# Binder notes: the cysteine face of a Pseudomonadota metal-binding protein

The most distinctive feature of this site is a cysteine that sits one glycine away from a second cysteine, in a tight turn that leads into a helix. Closely spaced cysteines like these often hold metal ions. The target is a metal-binding protein from Pseudomonadota, and the binder is a small helical protein of 94 residues. No bench data are used here: structures and outcomes alike are computed, so whether any design really binds is unknown.

Target sequence: MRRPLLALALGLGLAGVAAAESATLTVHKDPNCGCCGAWVEHMTAAGFRVEVRNTHDLVSVKQAHGVPRGLASCHTAVIEGHVIEGHVPAEDVRRFLAEARSGEGLAVPGMPVGSPGMEVPGHGTDDYQVVRFRAGESGGEVYSRHP

Starting binder sequence: RRRRNLSPAERERRVRRILRRYARFLERRTGGPYDEELFERRLAQLLKVRDNEELWKEYLQMEAQQFLLLHGHSSSFSDAERQFMERLTEEYFE

Backbone model:
């Protein structure tokens, strides 16, 4: 009867990790948007739990979430209360979520060729920026540059 | 669907014709200007992906939604308006 000490060490390491990785990325997109779907696949492959909301009225979604008019893209996602607008690389989203303040979001304006979900065979990658913004405000700041 | 062997100049003229109709549609629908700088930028994008019908439809749909947002419109496009934009792409790819 000499086995009571092993049970205590196993309880501490598992509970903390599992709770940190359960946030859902809700993606609003047109039902027929192929590049939006490809971005969903990119985020899923990177380990995000993704839920898709198909809509024909993305204008209302963007207005409700305070997406700045000059930063709009073909889809709008939300995770932990933060807006992720367009083809934002998963590594930028993960880094941003570790430091983000309430009301902040990320955007990749438009649909740059070569951004995640926008890979076009034979066409490298456009120069594009990930922009950090505050919901309801105009403009934002460069968060990262790609390639 | 019919695929044509167009010279670069013929392709550009066809894309310009399609894009002019799209630009006029957006101006009428939103009241916002589709100026020459925007036109030339969009022309370059469409020519870059000239063999990808799905991407054409997606670029035109995304820009149209951005135009509604930029010009203060809260209503989305009707089914008929979305079909009009899709037909413009299909006409190029016929």

On the target, the pair is C33 and C35, with G34 between them. Around it lie C74 with its neighbours A72 and S73, the loop residues G110, M111 and V113, and M118. H56, V59 and R69 form one edge, H123 and D126 another.

Most of the binder's contacts come from its third helix. In the starting model, E58 reaches the cysteine turn, where its side chain hydrogen-bonds to the backbone of G34 and C35. Y59 and M62 cover M111, and M62 also lies against S73, C74 and G110. L55 meets M118. From helix 2, K48 forms a salt bridge with D126, and from helix 4, R82 rests on H56. Each trial below is compared with the current lead, which at first is this starting design.

## Trial 1: Y59→W + S76→G

With Y59→W and S76→G together, predicted affinity is lower, and the starting design remains the current lead. Y59 touches M111 and M118, and its side chain hydrogen-bonds to the backbone of M111. W59 keeps only the contact with M111. In the loop before helix 4, S76 lies against D57, and G76 has no side chain to do so. The lost polar and loop contacts may both matter, but the pair doesn't separate them.

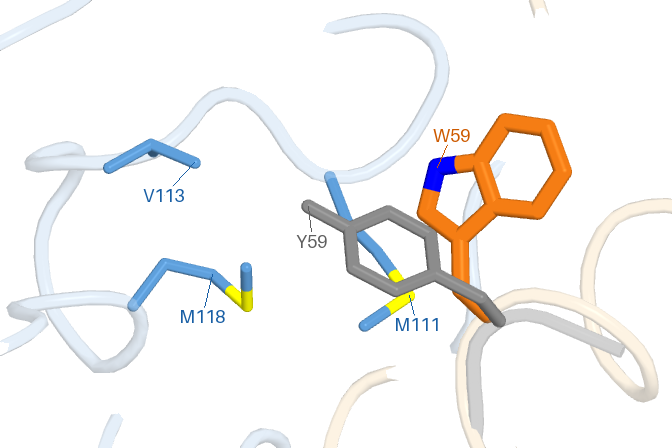
Binder substitution Y59→W beside target residues M111, V113 and M118, with the old side chain gray, the new one orange and the target's residues blue. Each close-up shows one of several predicted models, with close polar atoms joined by dashes; the text follows the consensus of the predictions, so the two can differ.

## Trial 2: E58→Y + R82→N

The combination of E58→Y and R82→N is strongly disfavored by the calculation, so the current lead stays. E58 serves the cysteine turn through its hydrogen bonds to the backbone of G34 and C35, while R82 covers H56. The model doesn't settle on a reliable placement for the new design, so no contacts can be read for Y58 or N82. One possible reason is that tyrosine is too bulky for a place where a slim acid fits.

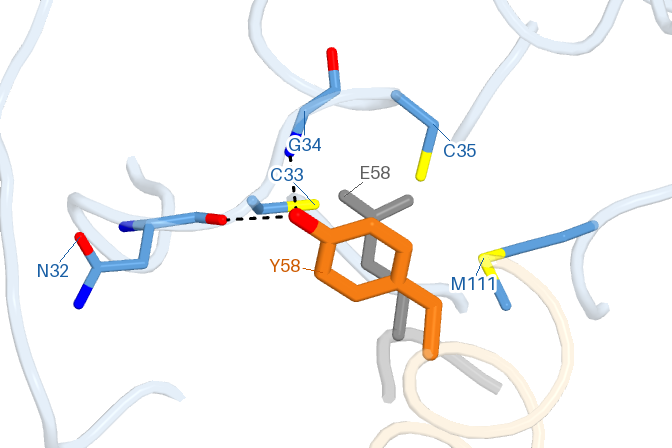
Binder substitution E58→Y near target residues N32, C33, G34, C35 and M111.

## Trial 3: M62→F + R82→E

M62→F plus R82→E gives lower predicted affinity, and the lead is kept. F62 holds every contact M62 has, with S73, C74, G110 and M111, and adds A72. E82, by contrast, loses H56. Small contacts made by Q65, L69 and S76 also disappear. The loss at position 82 is a plausible cause, since glutamate is shorter than arginine and carries the opposite charge, but the trial can't prove it.

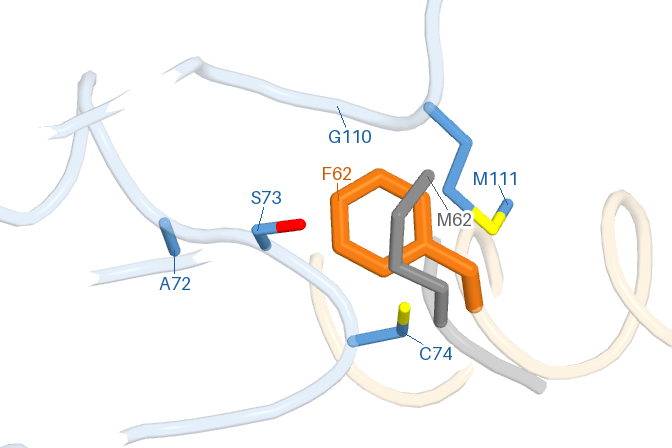
Binder substitution M62→F against target residues A72, S73, C74, G110 and M111.

## Trial 4: K48→T + Q65→E

Predicted affinity is lower with K48→T and Q65→E, which leaves the lead unchanged. K48 lies on V113 and pairs with the acid D126, and its backbone hydrogen-bonds to H123. T48 retains only that backbone bond. Nearby, position 65 trades a contact with the target's L58 for one with V59. Threonine is short and uncharged, so the missing salt bridge probably contributes.

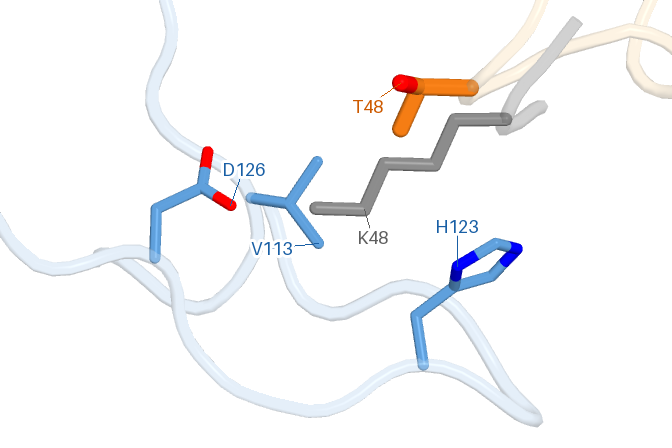
Binder substitution K48→T with target residues V113, H123 and D126.

## Trial 5: E58→V + R82→Y

For E58→V with R82→Y, predicted affinity is essentially unchanged, and the current lead is retained. V58 still touches C33 and M111 but gives up C35 and both hydrogen bonds to the turn. Elsewhere there are gains: the side chain of Y82 hydrogen-bonds to the backbone of H56, E54 does the same to G34, L55 reaches C35, and Q65 reaches V59. These gains may offset what the uncharged valine gives up.

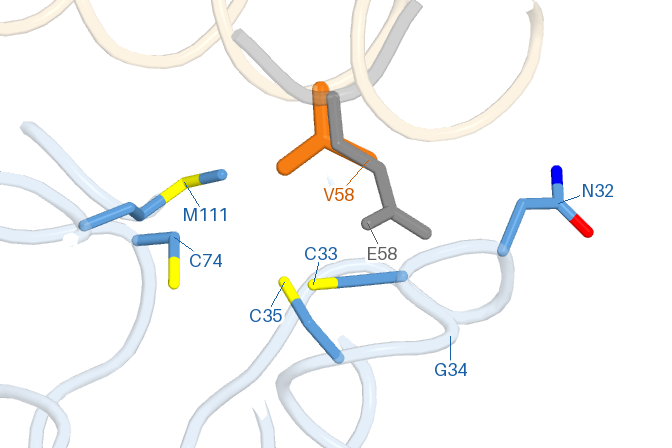
Binder substitution E58→V near target residues N32, C33, G34, C35, C74 and M111.

## Trial 6: K48→R + R82→E

K48→R and R82→E together are strongly disfavored by the calculation, and the lead stands. R48 keeps the salt bridge with D126 and the backbone bond to H123, and its side chain adds a hydrogen bond to the backbone of H123. It no longer rests on V113. E82 has only a marginal contact with H56. These changes look too modest to explain so large a drop.

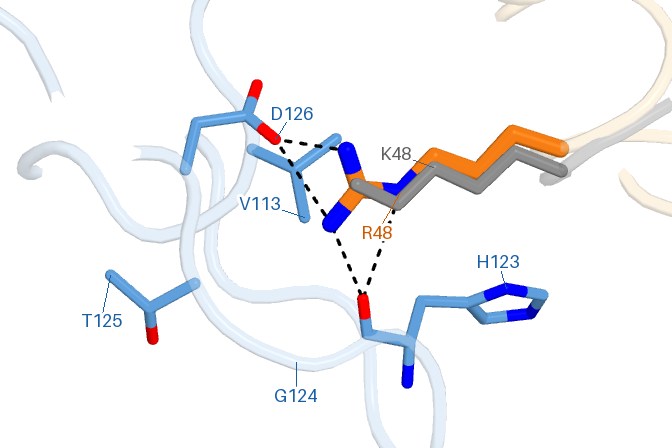
Binder substitution K48→R with target residues V113, H123, G124, T125 and D126.

## Trial 7: E54→A + L55→K

The pair E54→A and L55→K lowers predicted affinity, so the lead doesn't change. E54 has only a slight contact with G34, and A54 has none. K55 still lies against M118, as L55 does. A likely reason is that a charged lysine suits the greasy side chain of M118 less well than leucine, though the loss at position 54 can't be excluded.

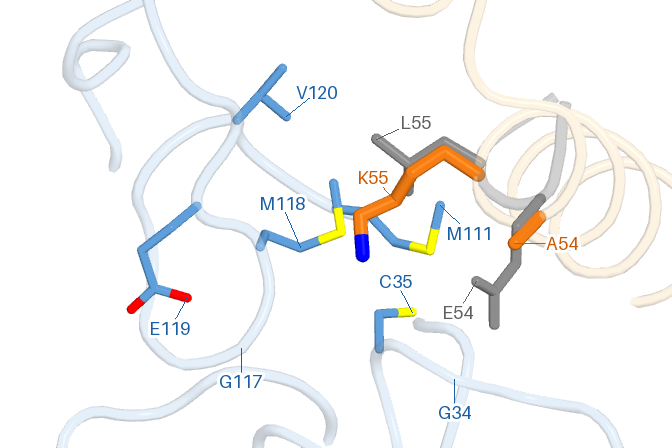
Binder substitutions L55→K and E54→A near target residues G34, C35, M111, G117, M118, E119 and V120.

## Trial 8: V49→L + M62→F

With V49→L and M62→F, predicted affinity is higher, and this design becomes the current lead. F62 covers A72, S73, C74, G110 and M111, one residue more than M62. L49 grazes V113, M118 and V120, where V49 touches nothing. Q45 gains a side-chain hydrogen bond to the backbone of M111, while Y59 loses its own. K48 loses its backbone bond to H123, and E58 loses its contact with C35. Added nonpolar surface is a reasonable explanation, shared between the two substitutions.

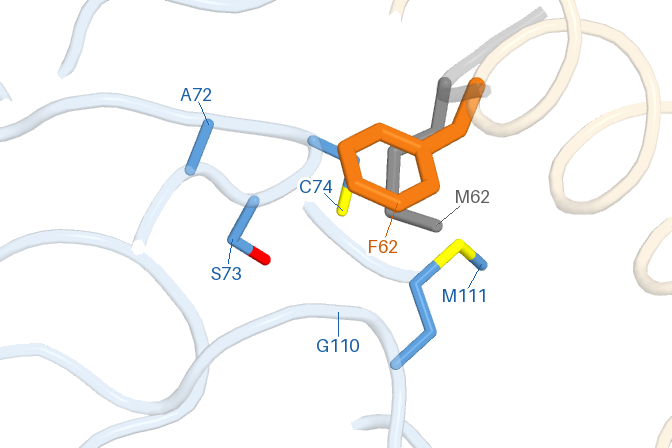
Binder substitution M62→F against target residues A72, S73, C74, G110 and M111.

## Trial 9: K48→L + F62→A

K48→L and F62→A, made on the new lead, give much lower predicted affinity, and that lead is kept. K48 pairs with D126 and also touches V113 and H123, while F62 fills the surface around C74 and M111. No trustworthy placement emerges for the altered design, so its contacts can't be compared. The change removes a positive charge facing an acid and a large aromatic ring, and either loss could be to blame.

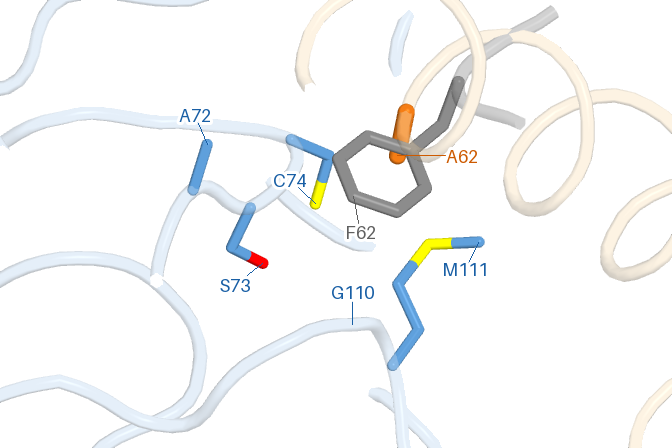
Binder substitution F62→A with target residues A72, S73, C74, G110 and M111.

## Trial 10: E58→I + L69→Y

E58→I with L69→Y leaves predicted affinity about where it was, and the lead remains. I58 touches C33, C35 and M111 but loses the hydrogen bonds to the backbone of G34 and C35. Y69 keeps V59 and adds Q63 and R69, though the backbone bond from position 69 to R69 is gone. Broader nonpolar contact may balance the lost polar bonds.

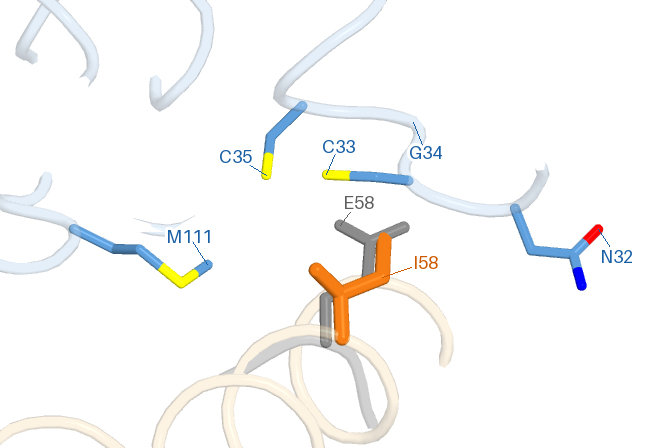
Binder substitution E58→I near target residues N32, C33, G34, C35 and M111.

## Trial 11: E54→Q + E58→D

The calculation strongly favors E54→Q together with E58→D, and the design becomes the current lead. Q54 hydrogen-bonds through its side chain to the backbone of N32 and lies against G34, whereas E54 has no steady contact in the previous lead. D58 keeps the hydrogen bonds to the backbone of G34 and C35 and touches C33, G34 and C35. S76 gains a bond to the backbone of H56, and Q66 loses one to that of R69. Extra polar contact with the exposed turn probably helps, but the two substitutions aren't separated.

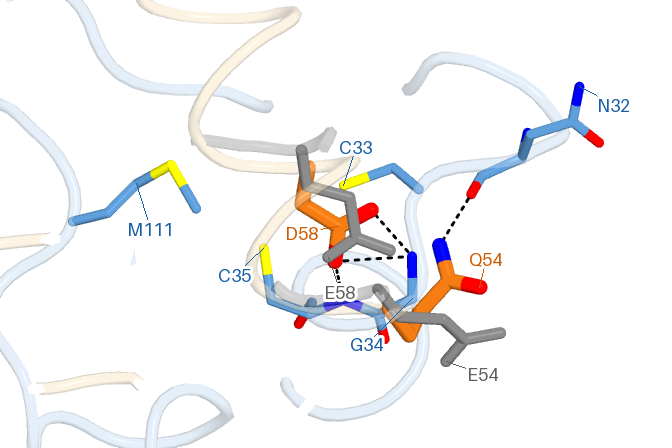
Binder substitutions E58→D and E54→Q at target residues N32, C33, G34, C35 and M111.

## Trial 12: L68→H + H71→N

L68→H and H71→N bring predicted affinity down, and the lead is unchanged. Neither position has a steady contact with the target, before or after. Q61 gains a hydrogen bond to D30 and R82 gains one to H56, while Q65 loses V59. The contacts don't account for the result.

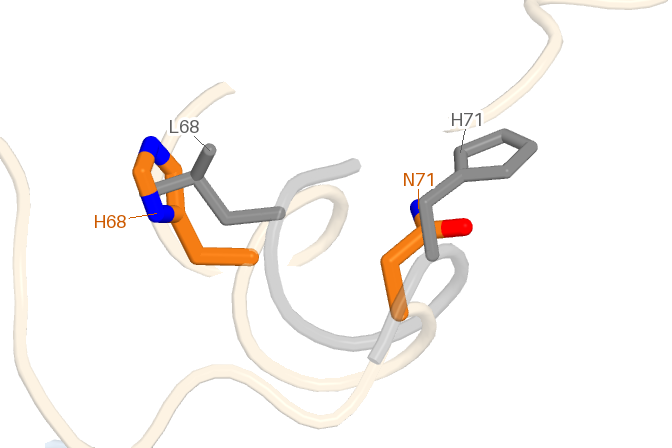
Binder substitutions L68→H and H71→N, with no target residue close enough to be drawn.

## Trial 13: F62→K + R82→Q

F62→K with R82→Q is disfavored by the calculation, so the lead is retained. K62 still touches S73, C74, G110 and M111 but loses A72. Q82 makes only faint contact with D30 and H56, and L55 drops C35. A charged lysine is likely a poorer match than phenylalanine for this largely nonpolar patch, although the change at position 82 may share the blame.

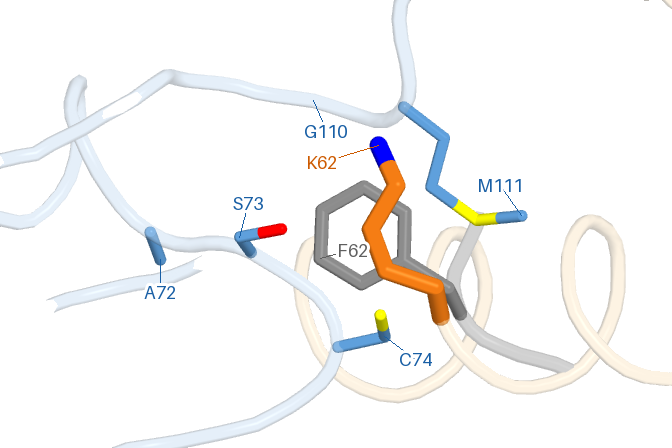
Binder substitution F62→K against target residues A72, S73, C74, G110 and M111.

## Trial 14: S74→P + M85→I

Predicted affinity barely moves with S74→P and M85→I, and the lead stays. The binder's S74, in a loop, only grazes V59 and Q63, and P74 still grazes V59. Position 85 has no steady contact with either side chain. Little changes at the interface, in line with the result.

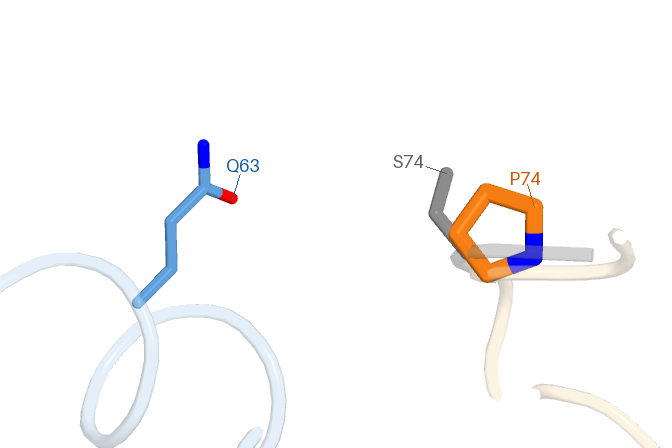
Binder substitution S74→P with target residue Q63.

## Trial 15: R50→E + E86→P

R50→E and E86→P make no clear difference to predicted affinity, and the lead is kept. Position 50 has no steady contact as arginine or glutamate. E86 grazes N32, and P86 doesn't. R82 gains a hydrogen bond to H56. Both substitutions lie at the fringe of the site, which may be why they matter little.

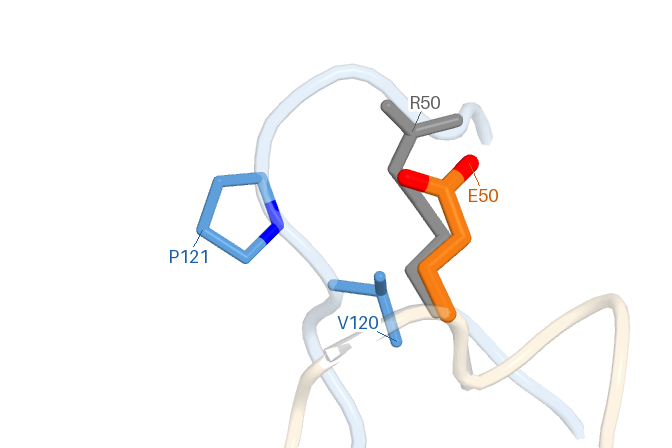
Binder substitution R50→E near target residues V120 and P121.

## Trial 16: Y59→N + L69→V

Y59→N plus L69→V comes out level with the lead, which therefore stands. N59 still touches M111. V69 keeps V59 and gains contact with R69, but the backbone bond to R69 is lost. Q66 gains a side-chain hydrogen bond to the backbone of R69, which may compensate.

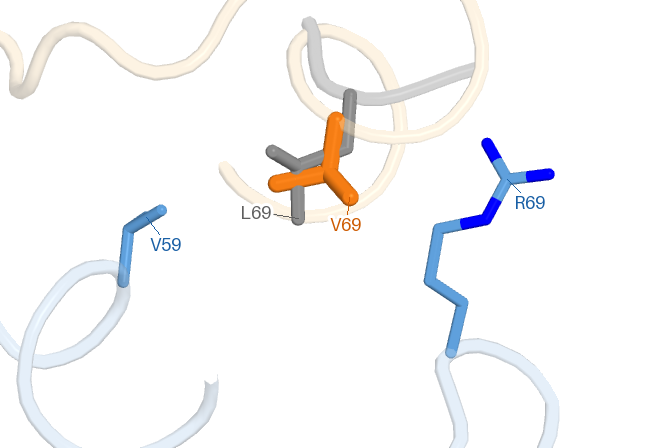
Binder substitution L69→V with target residues V59 and R69.

## Trial 17: Y59→K + F62→R

Y59→K and F62→R together sharply lower predicted affinity, and the current lead holds. K59 touches M111 and hydrogen-bonds to its backbone. R62 forms a salt bridge with D30 but leaves A72, S73 and G110. Q54 loses N32 and G34, and L55 loses C35. The new salt bridge apparently doesn't repay the loss of nonpolar cover and of contacts at the turn.

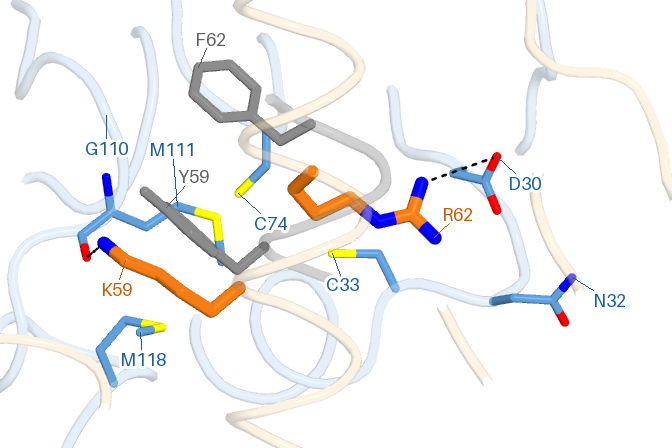
Binder substitutions F62→R and Y59→K near target residues D30, N32, C33, C74, G110, M111 and M118.

## The best design

The overall best is the lead set by E54→Q + E58→D, which also carries V49→L and M62→F. Its predicted affinity is much higher than that of the starting design, and its modelled interface is confident.

Best binder sequence: RRRRNLSPAERERRVRRILRRYARFLERRTGGPYDEELFERRLAQLLKLRDNEQLWKDYLQFEAQQFLLLHGHSSSFSDAERQFMERLTEEYFE

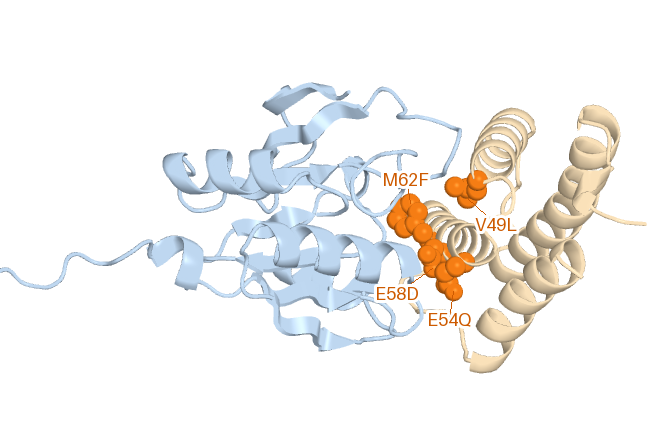
The whole complex, with the target in pale blue, the binder in pale orange, and the side chains that differ from the start (L49, Q54, D58 and F62) as orange spheres.

## What this target wants from a binder

The predictions favor a large nonpolar side chain at position 62, against A72, S73, C74, G110 and M111. Phenylalanine is in the best design. Alanine, lysine and arginine all appear in disfavored pairs, so small or charged residues are best avoided there, even when a salt bridge is on offer.

At the cysteine turn, the predictions favor short polar side chains that meet exposed backbone: Q54 at N32, and D58 at G34 and C35. Position 58 isn't strict, since valine and isoleucine hold level in their pairs, but tyrosine appears in a strongly disfavored one.

Position 48 favors lysine, facing D126 and V113. Threonine, arginine and leucine all accompany lower predictions, though never alone. Leucine at 55 suits M118 and C35, and lysine there is a doubtful choice.

Arginine at 82 is a sensible default over H56. Tyrosine is tolerated in its one pair, while asparagine, glutamate and glutamine occur only in disfavored ones. Positions 59 and 69 look more forgiving: asparagine at 59, and tyrosine or valine at 69, cost little in the pairs tried. Lastly, positions 68 and 71 deserve caution, because changing them together lowers the prediction without any contact to explain it.